How can a small helical protein grip a surface where exposed aromatic rings lie among polar groups and charges? Greasy side chains gain from being buried, while polar ones need partners to replace the water they lose. The target posing this problem is a HEAT repeat domain-containing protein from Hymenobacter, possibly a single domain of it.

Target sequence: MTPLPAKAIFSALPQYSALPLEELVNGLQHASPQVRAQALAALGSLPSATTLAPMVAAITNAQNRQTPWFGFITVSWVGIVALVETGEAQAQQAAREIISKWDTDERNHLLSWLKDFPAYAQALAA

Starting binder, 75 residues: MSEAMKKFESLSEEEKRRVLEKFVNKGLEEYLSFLAKIFGNNSLKELDKVADEKDKEAEEFEKELFERFLKKYLN

Co-folded model of the target and the binder:
């Protein structure tokens, strides 16, 4: 198991990290893509037992798949990275299963970008 | 359109992707700092009223950040 780096790629803003789990899960339904992305990033710092299902639903949502957040990073990509950042095998397996269903160009672009973050690329390739 | 932007637009799609990957990796921390500033301590309920405005501010900052990056990276 390759250890994740000490600092997350997408550190959630402090106001999101302090929110209760229920409010973060509700934030995944917010109209703003910034709020949805922040909720996903914050959920990645929490144990996946109660967060995994709502995170998977948000990541696979077509709007989030198509909504840019920063550069080429979509809201769904923030969620994929957040699943990896949980550090939990079942969340990382869910992320691999999700991206296995993407067309080859999108999956290859994600992995190409993550070459600069090799622990994340390894978790997604396994 | 700046000279740096004209150079970027003339690149192949593969070269544009690589420039964009470098931009994202170099710019992400500053972008997150900006988001922290403009979202402040707003609750999710308060953001229902102002999120469109804040989203627009974030998009404008990203554009400024990209133009600054290109001036350094392509010049």
């Amino acid at each position: 198991m390759t250890p994740l780096p000490a600092k997350a790629i997408f550190s959630a803003l402090p106001q999101y990290s302090a929110l209760p789990l229920e409010e973060l899960v509700n934030g995944l339904q917010h109209a703003s893509p910034q709020v949805r992305a922040q909720a996903l990033a914050a959920l990645g710092s929490l144990p996946s037992a109660t967060t995994l299902a709502p995170m998977v639903a948000a990541i696979t949502n077509a709007q989030n798949r198509q909504t840019p957040w920063f550069g080429f990073i979509t809201v769904s990509w923030v969620g994929i990275v957040a699943l990896v950042e949980t550090g939990e095998a079942q969340a990382q397996q869910a992320a691999r299963e999700i991206i296995s269903k993407w067309d080859t160009d999108e999956r290859n672009h994600l992995l190409s970008w993550l070459k600069d973050f090799p622990a994340y690329a390894q978790a997604l390739a396994a | 359109m700046s000279e740096a932007m004209k150079k970027f637009e003339s690149l192949s799609e593969e070269e544009k992707r690589r420039v964009l990957e470098k931009f994202v990796n170099k710019g992400l921390e500053e972008y997150l700092s900006f988001l922290a500033k403009i979202f402040g301590n707003n609750s999710l309920k308060e953001l229902d009223k102002v999120a469109d405005e804040k989203d627009k501010e974030a998009e404008e900052f990203e554009k400024e950040l990209f133009e600054r990056f290109l001036k350094k990276y392509l010049n």

All structures here are computed, and every change in binding is a prediction rather than a measurement. Each mutant is made from, and compared with, the parent sequence, meaning the best binder so far. The binder meets the target mainly through its second and third helices.

## Mutant 1

What happens with phenylalanine in place of Leu20 and tryptophan in place of Glu29, both in the second helix?

Result: Predicted binding is far weaker. In the parent, Leu20 rests against the target's Phe72 and Glu29 forms a salt bridge with its Lys7. Tryptophan cannot pair charges, and either ring might crowd the interface, but the mutant cannot be placed reliably enough to tell.

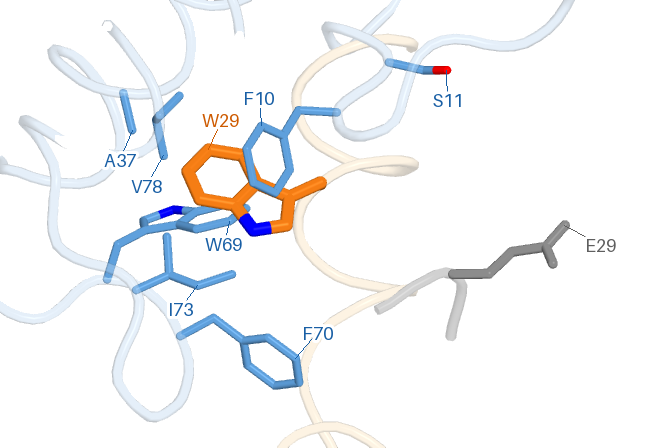
Tryptophan in place of Glu29, overlaid on the parent's pose near target Phe10, Trp69 and Phe70, with old side chains gray, new ones orange and target residues blue. Dashes in these pictures mark polar contacts in a single prediction; the text goes by what most predictions agree on, which may be fewer bonds.

## Mutant 2

How does the second helix take valine in place of Ala36 and tyrosine in place of Phe39?

Result: The mutant scores level with the parent, which stays. Valine settles against the target's Leu13, which alanine only grazes. Tyrosine keeps the contact with target Gln34 and adds a backbone hydrogen bond to Gln15. Extra contacts evidently need not bring a gain.

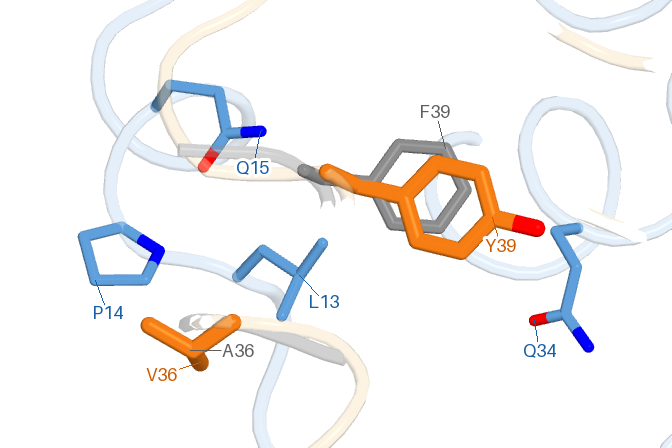
Valine in place of Ala36 and tyrosine in place of Phe39, with target Leu13, Gln15 and Gln34.

## Mutant 3

What about histidine in place of Glu21 and glutamine in place of Phe23?

Result: Predicted binding is essentially unchanged, and neither mutation is kept. Histidine still lies against the target's Phe72 and Trp113, while its hydrogen bond goes to His109 instead of Ser112. Glutamine scarcely reaches target Phe70, which Phe23 covers, and binder Val24 loses Trp113. These contacts may be dispensable, or offset by the histidine.

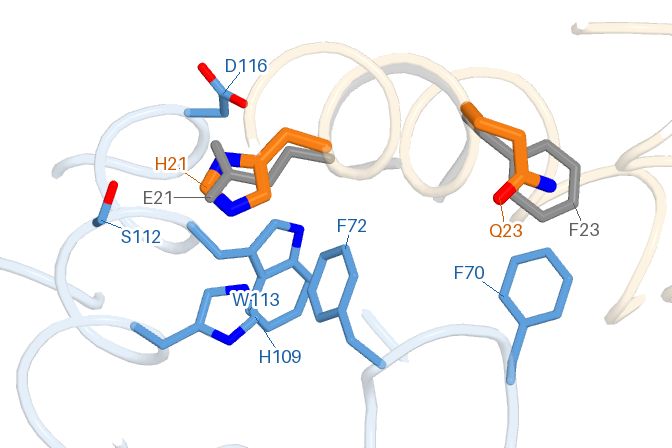
Histidine in place of Glu21 and glutamine in place of Phe23, with target Phe70, Phe72, His109 and Trp113.

## Mutant 4

What follows from arginine in place of Tyr31 and, in the third helix, threonine in place of Ala51?

Result: The mutant underperforms in silico. Like tyrosine, arginine touches the target's Trp69 and Phe70 and hydrogen-bonds to Gln34 and the Trp69 backbone. Threonine gains contact with target His30 and Ser32, while binder Leu35 loses Gln34. The contacts explain little, though partly burying a charge may be costly.

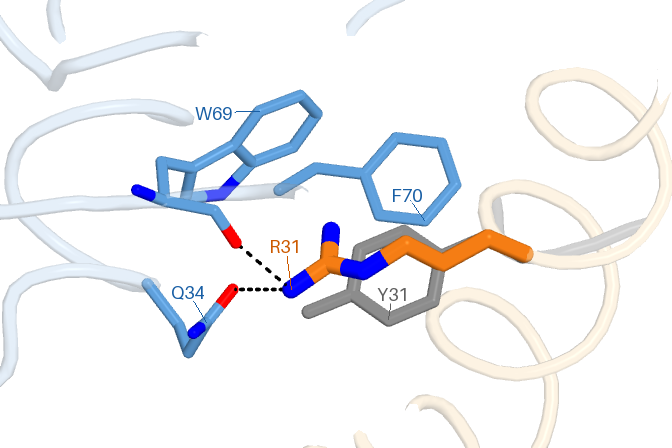
Arginine in place of Tyr31, with target Gln34, Trp69 and Phe70.

## Mutant 5

How do phenylalanine in place of Tyr31 and glutamine in place of Leu32 fare?

Result: Predicted binding is stronger, and this becomes the parent sequence. Phenylalanine gives up tyrosine's hydrogen bonds but stays against the target's Trp69 and Phe70. Glutamine retains leucine's contact with Trp69 and hydrogen-bonds to the backbone of target Ser11. Binder Leu35 now reaches Trp69 too. A plain ring on the aromatics, with an amide beside the exposed backbone, plausibly suits this loop region.

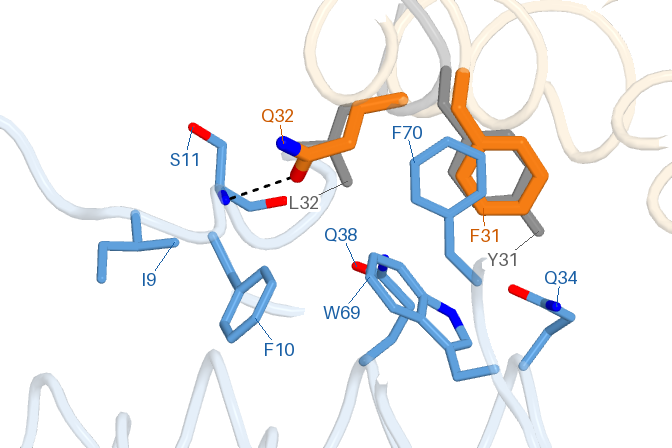
Phenylalanine in place of Tyr31 and glutamine in place of Leu32, with target Ser11, Trp69 and Phe70.

## Mutant 6

What comes of aspartate in place of Glu21, methionine in place of Leu28, arginine in place of Gln32 and alanine in place of Asp48?

Result: This combination scores below the parent. Aspartate hydrogen-bonds to the target's His109 instead of Ser112, and methionine loses Ile9. Arginine keeps the bond to target Ser11 but leaves Trp69, while alanine gives up the hydrogen bond to His30. Any of these could be responsible.

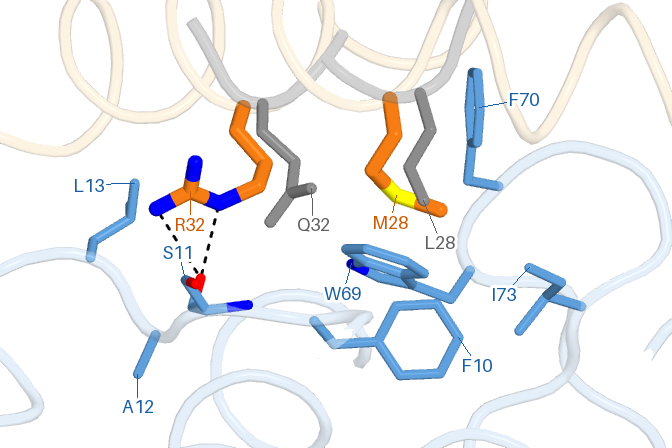
Methionine in place of Leu28 and arginine in place of Gln32, with target Phe10, Ser11 and Trp69.

## Mutant 7

What is the effect of lysine in place of Arg17, arginine in place of both Asn25 and Leu35, and phenylalanine in place of Leu65?

Result: The set is predicted to diminish binding. Lysine loses Arg17's salt bridge to the target's Asp105 and its contact with His109. Arg25 pairs with target Asp116 but forfeits asparagine's hydrogen bond to Trp113. Arg35 keeps leucine's neighbours, putting charge beside target Trp69, and Phe65 draws away from Phe70. The new salt bridge apparently cannot compensate.

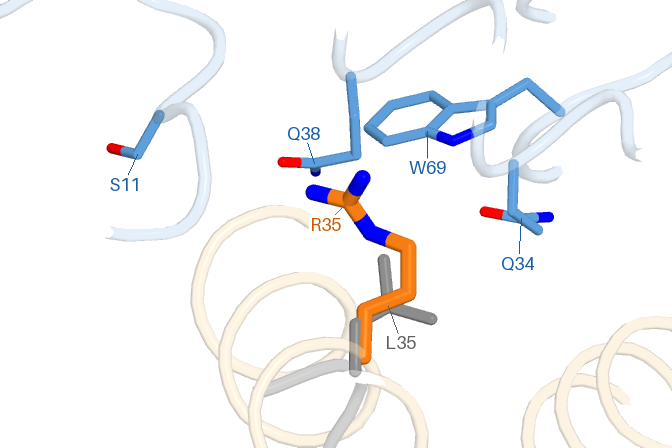
Arginine in place of Leu35, with target Gln34, Gln38 and Trp69.

## Mutant 8

How does the third helix respond to glutamate in place of Asp55 and isoleucine in place of Leu65?

Result: Predicted binding is weaker. Glutamate keeps the hydrogen bond to the target's Ser32, reaches Pro33 and bonds to the Gln34 backbone. Isoleucine still touches target Phe70. These contacts do not account for the decline, though stripping water from a carboxylate may cost more than its bonds repay.

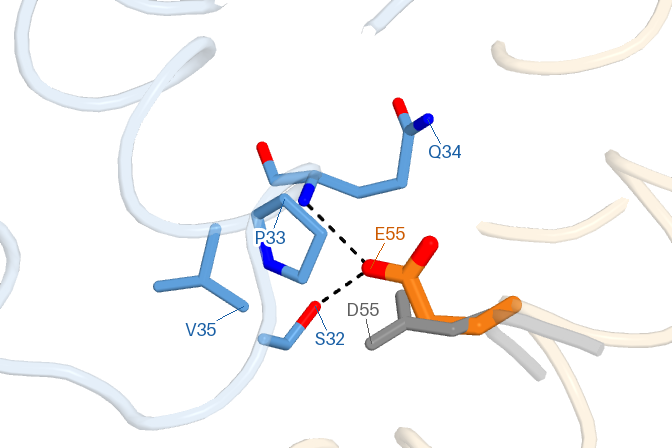
Glutamate in place of Asp55, with target Ser32, Pro33 and Gln34.

## Mutant 9

What happens with alanine in place of Phe23 and glutamate in place of Phe31?

Result: The mutant scores below the parent. Alanine no longer reaches the target's Phe70, and glutamate keeps Phe70 but loses Trp69. Since mutant 3 tolerates losing the ring at position 23, suspicion falls on position 31, where both charged replacements appear in mutants predicted to be weaker.

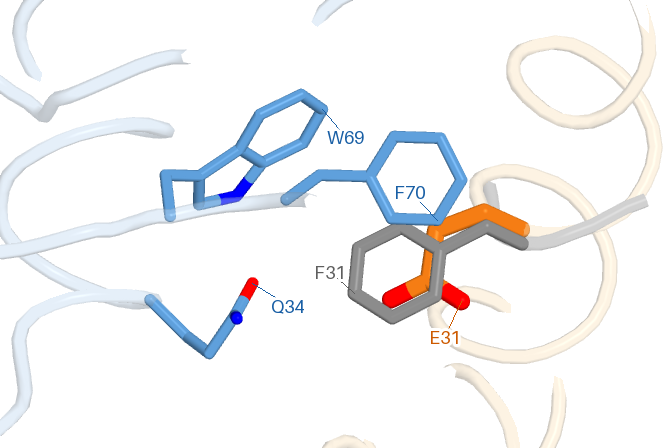
Glutamate in place of Phe31, with target Gln34, Trp69 and Phe70.

## Mutant 10

What about alanine in place of Leu20, threonine in place of Glu21, isoleucine in place of Leu28 and aspartate in place of Glu62?

Result: The mutant outperforms in silico, and all four mutations carry forward. Ala20 and Thr21 still touch the target's Phe72, though the Ser112 hydrogen bond goes. Ile28 keeps target Phe10 and Phe70 while releasing Ile9 and Trp69, and Asp62 preserves the bond to the Gly71 backbone. Binder Asp55 and Ala58 gain contacts with target Pro33 and Gln34, respectively. More compact side chains may let the helices seat better.

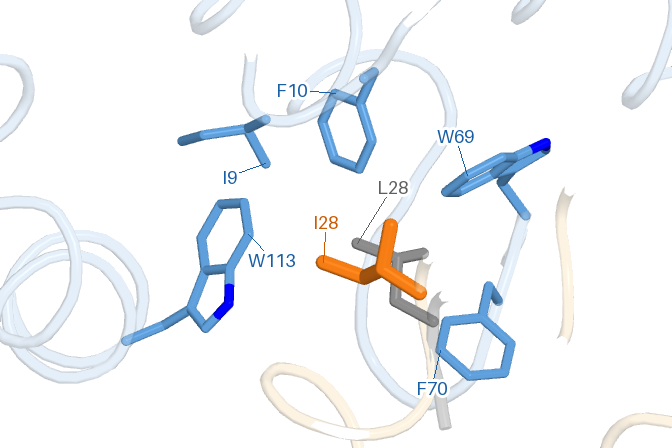
Isoleucine in place of Leu28, with target Ile9, Phe10, Trp69 and Phe70.

## Mutant 11

What follows from aspartate in place of Glu29, tryptophan in place of Ala36, lysine in place of loop residue Asn42 and threonine in place of Asp55?

Result: Together they are predicted to diminish binding. The salt bridge to the target's Lys7 survives, as do the hydrogen bonds to Gln15 and Ser32. Tryptophan spreads across target Leu13 and Pro14, and threonine picks up Gln34. The contacts reveal no clear cause.

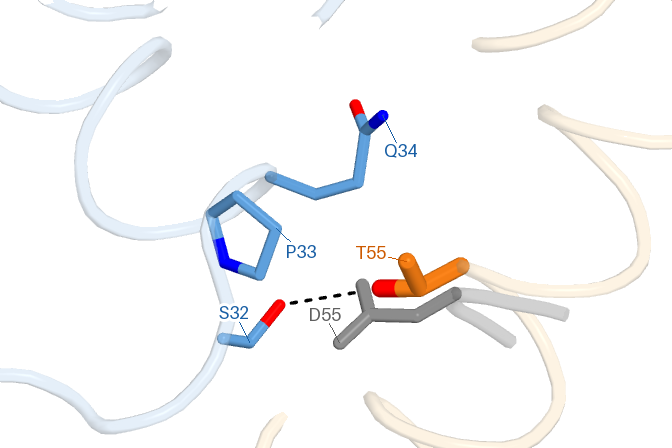
Threonine in place of Asp55, with target Ser32, Pro33 and Gln34.

## Mutant 12

How do lysine in place of both Arg17 and Asn41, tyrosine in place of Phe23 and valine in place of Asn25 fare?

Result: The mutant underperforms in silico. Valine cannot make asparagine's hydrogen bonds to the target's Trp113 and Asp116, a plausible cause. Lys17 also slackens contact with target His109, Lys41 loses a faint touch on Gln15, and Tyr23 stays on Phe70.

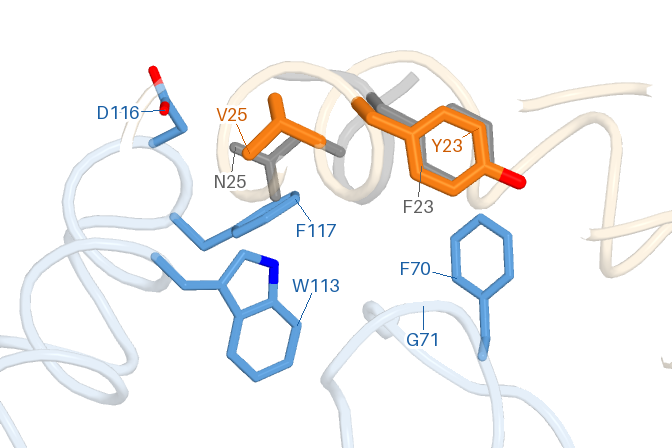
Valine in place of Asn25 and tyrosine in place of Phe23, with target Phe70, Trp113 and Asp116.

## Mutant 13

What comes of phenylalanine in place of Gln32 and alanine in place of Leu35?

Result: The mutant scores far below the parent, and its position on the target is uncertain. Both original residues touch the target's Trp69. Phenylalanine cannot supply glutamine's hydrogen bond to the Ser11 backbone, and alanine probably leaves a gap beside Trp69 and Gln34.

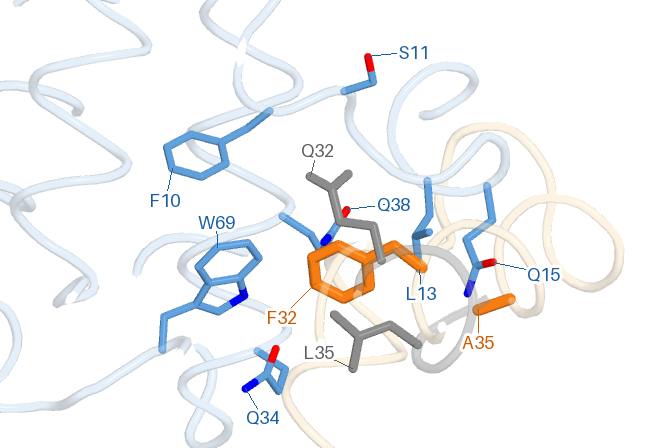
Phenylalanine in place of Gln32 and alanine in place of Leu35, overlaid on the parent's pose near target Ser11, Gln34 and Trp69.

## Mutant 14

What is the effect of leucine in place of Val24 and tyrosine in place of Asp62?

Result: Predicted binding is much weaker. Valine nestles among the target's Phe70, Phe72, Ile73 and Trp113, and leucine loses the last of these. Tyrosine drops the hydrogen bond to the target's Gly71 backbone. Binder Thr21, Asp55 and Leu65 also lose contacts, suggesting that added bulk pushes the helices out of position.

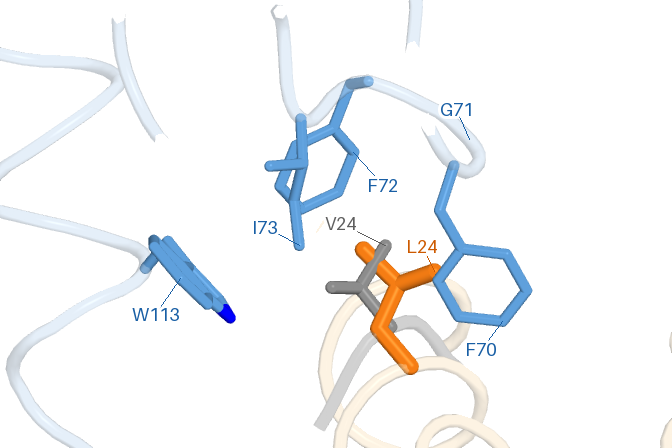
Leucine in place of Val24, with target Phe70, Phe72, Ile73 and Trp113.

## Mutant 15

What happens with tyrosine in place of Ala20 and lysine in place of Phe39?

Result: The mutant underperforms badly in silico. Tyrosine still touches the target's Phe72, but binder Val24 loses Trp113, and lysine abandons phenylalanine's contact with target Gln34. As in mutant 1, a ring at position 20 accompanies a steep fall, hinting at limited room, although neither mutant isolates it.

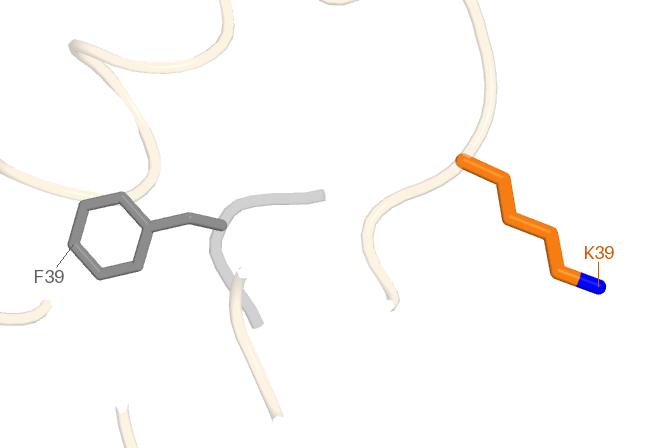
Lysine in place of Phe39, with the parent overlaid on the mutant's pose.

## Mutant 16

How do leucine in place of Phe39 and alanine in place of Asp55 fare?

Result: The pair is predicted to boost binding and is kept. Leucine holds the target's Gln34 and adds Tyr16. Alanine surrenders the Ser32 hydrogen bond but stays against Pro33, perhaps avoiding the cost of burying a polar group. Binder Gln32 gains target Leu13 and a hydrogen bond to Gln38, and binder Leu47 meets Val35, although Thr21 loses Trp113.

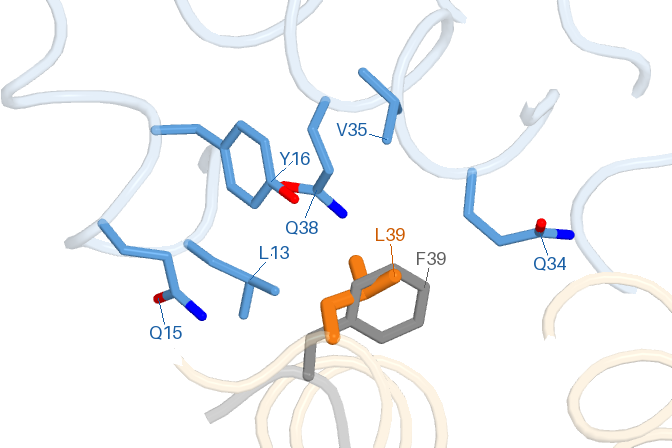
Leucine in place of Phe39, with target Leu13, Tyr16, Gln34 and Val35.

## What this target asks of a binder

Mutant 16 is the best design overall, with a confidently modelled interface and predicted binding far stronger than at the start.

Final sequence: MSEAMKKFESLSEEEKRRVATKFVNKGIEEFQSFLAKILGNNSLKELDKVADEKAKEAEEFDKELFERFLKKYLN

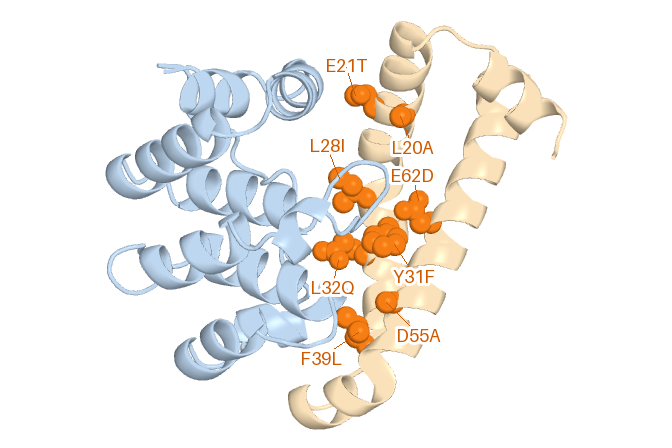
The final complex, with the target pale blue, the binder pale orange and side chains that differ from the start as orange spheres.

Every mutant combines mutations, so preferences at single positions are inferences. The predictions favor a hydrophobic core of binder Val24, Ile28, Phe31 and Leu35 against the target's Phe10, Trp69, Phe70, Phe72 and Trp113. They also favor compact side chains at binder positions 20 and 21, leucine at 39 and alanine at 55.

Around that core, they favor polar residues with specific target partners: Arg17 with Asp105, Asn25 with Trp113 and Asp116, Glu29 with Lys7, Gln32 with the Ser11 backbone and Gln38, and Asp62 with the Gly71 backbone.

They disfavor rings at binder positions 20, 32 and 62, extra bulk at 24, charge at 31, 35 or 39, and shrinking Leu35 to alanine. In these models, side chains that fit the available space appear to matter more than additional contacts.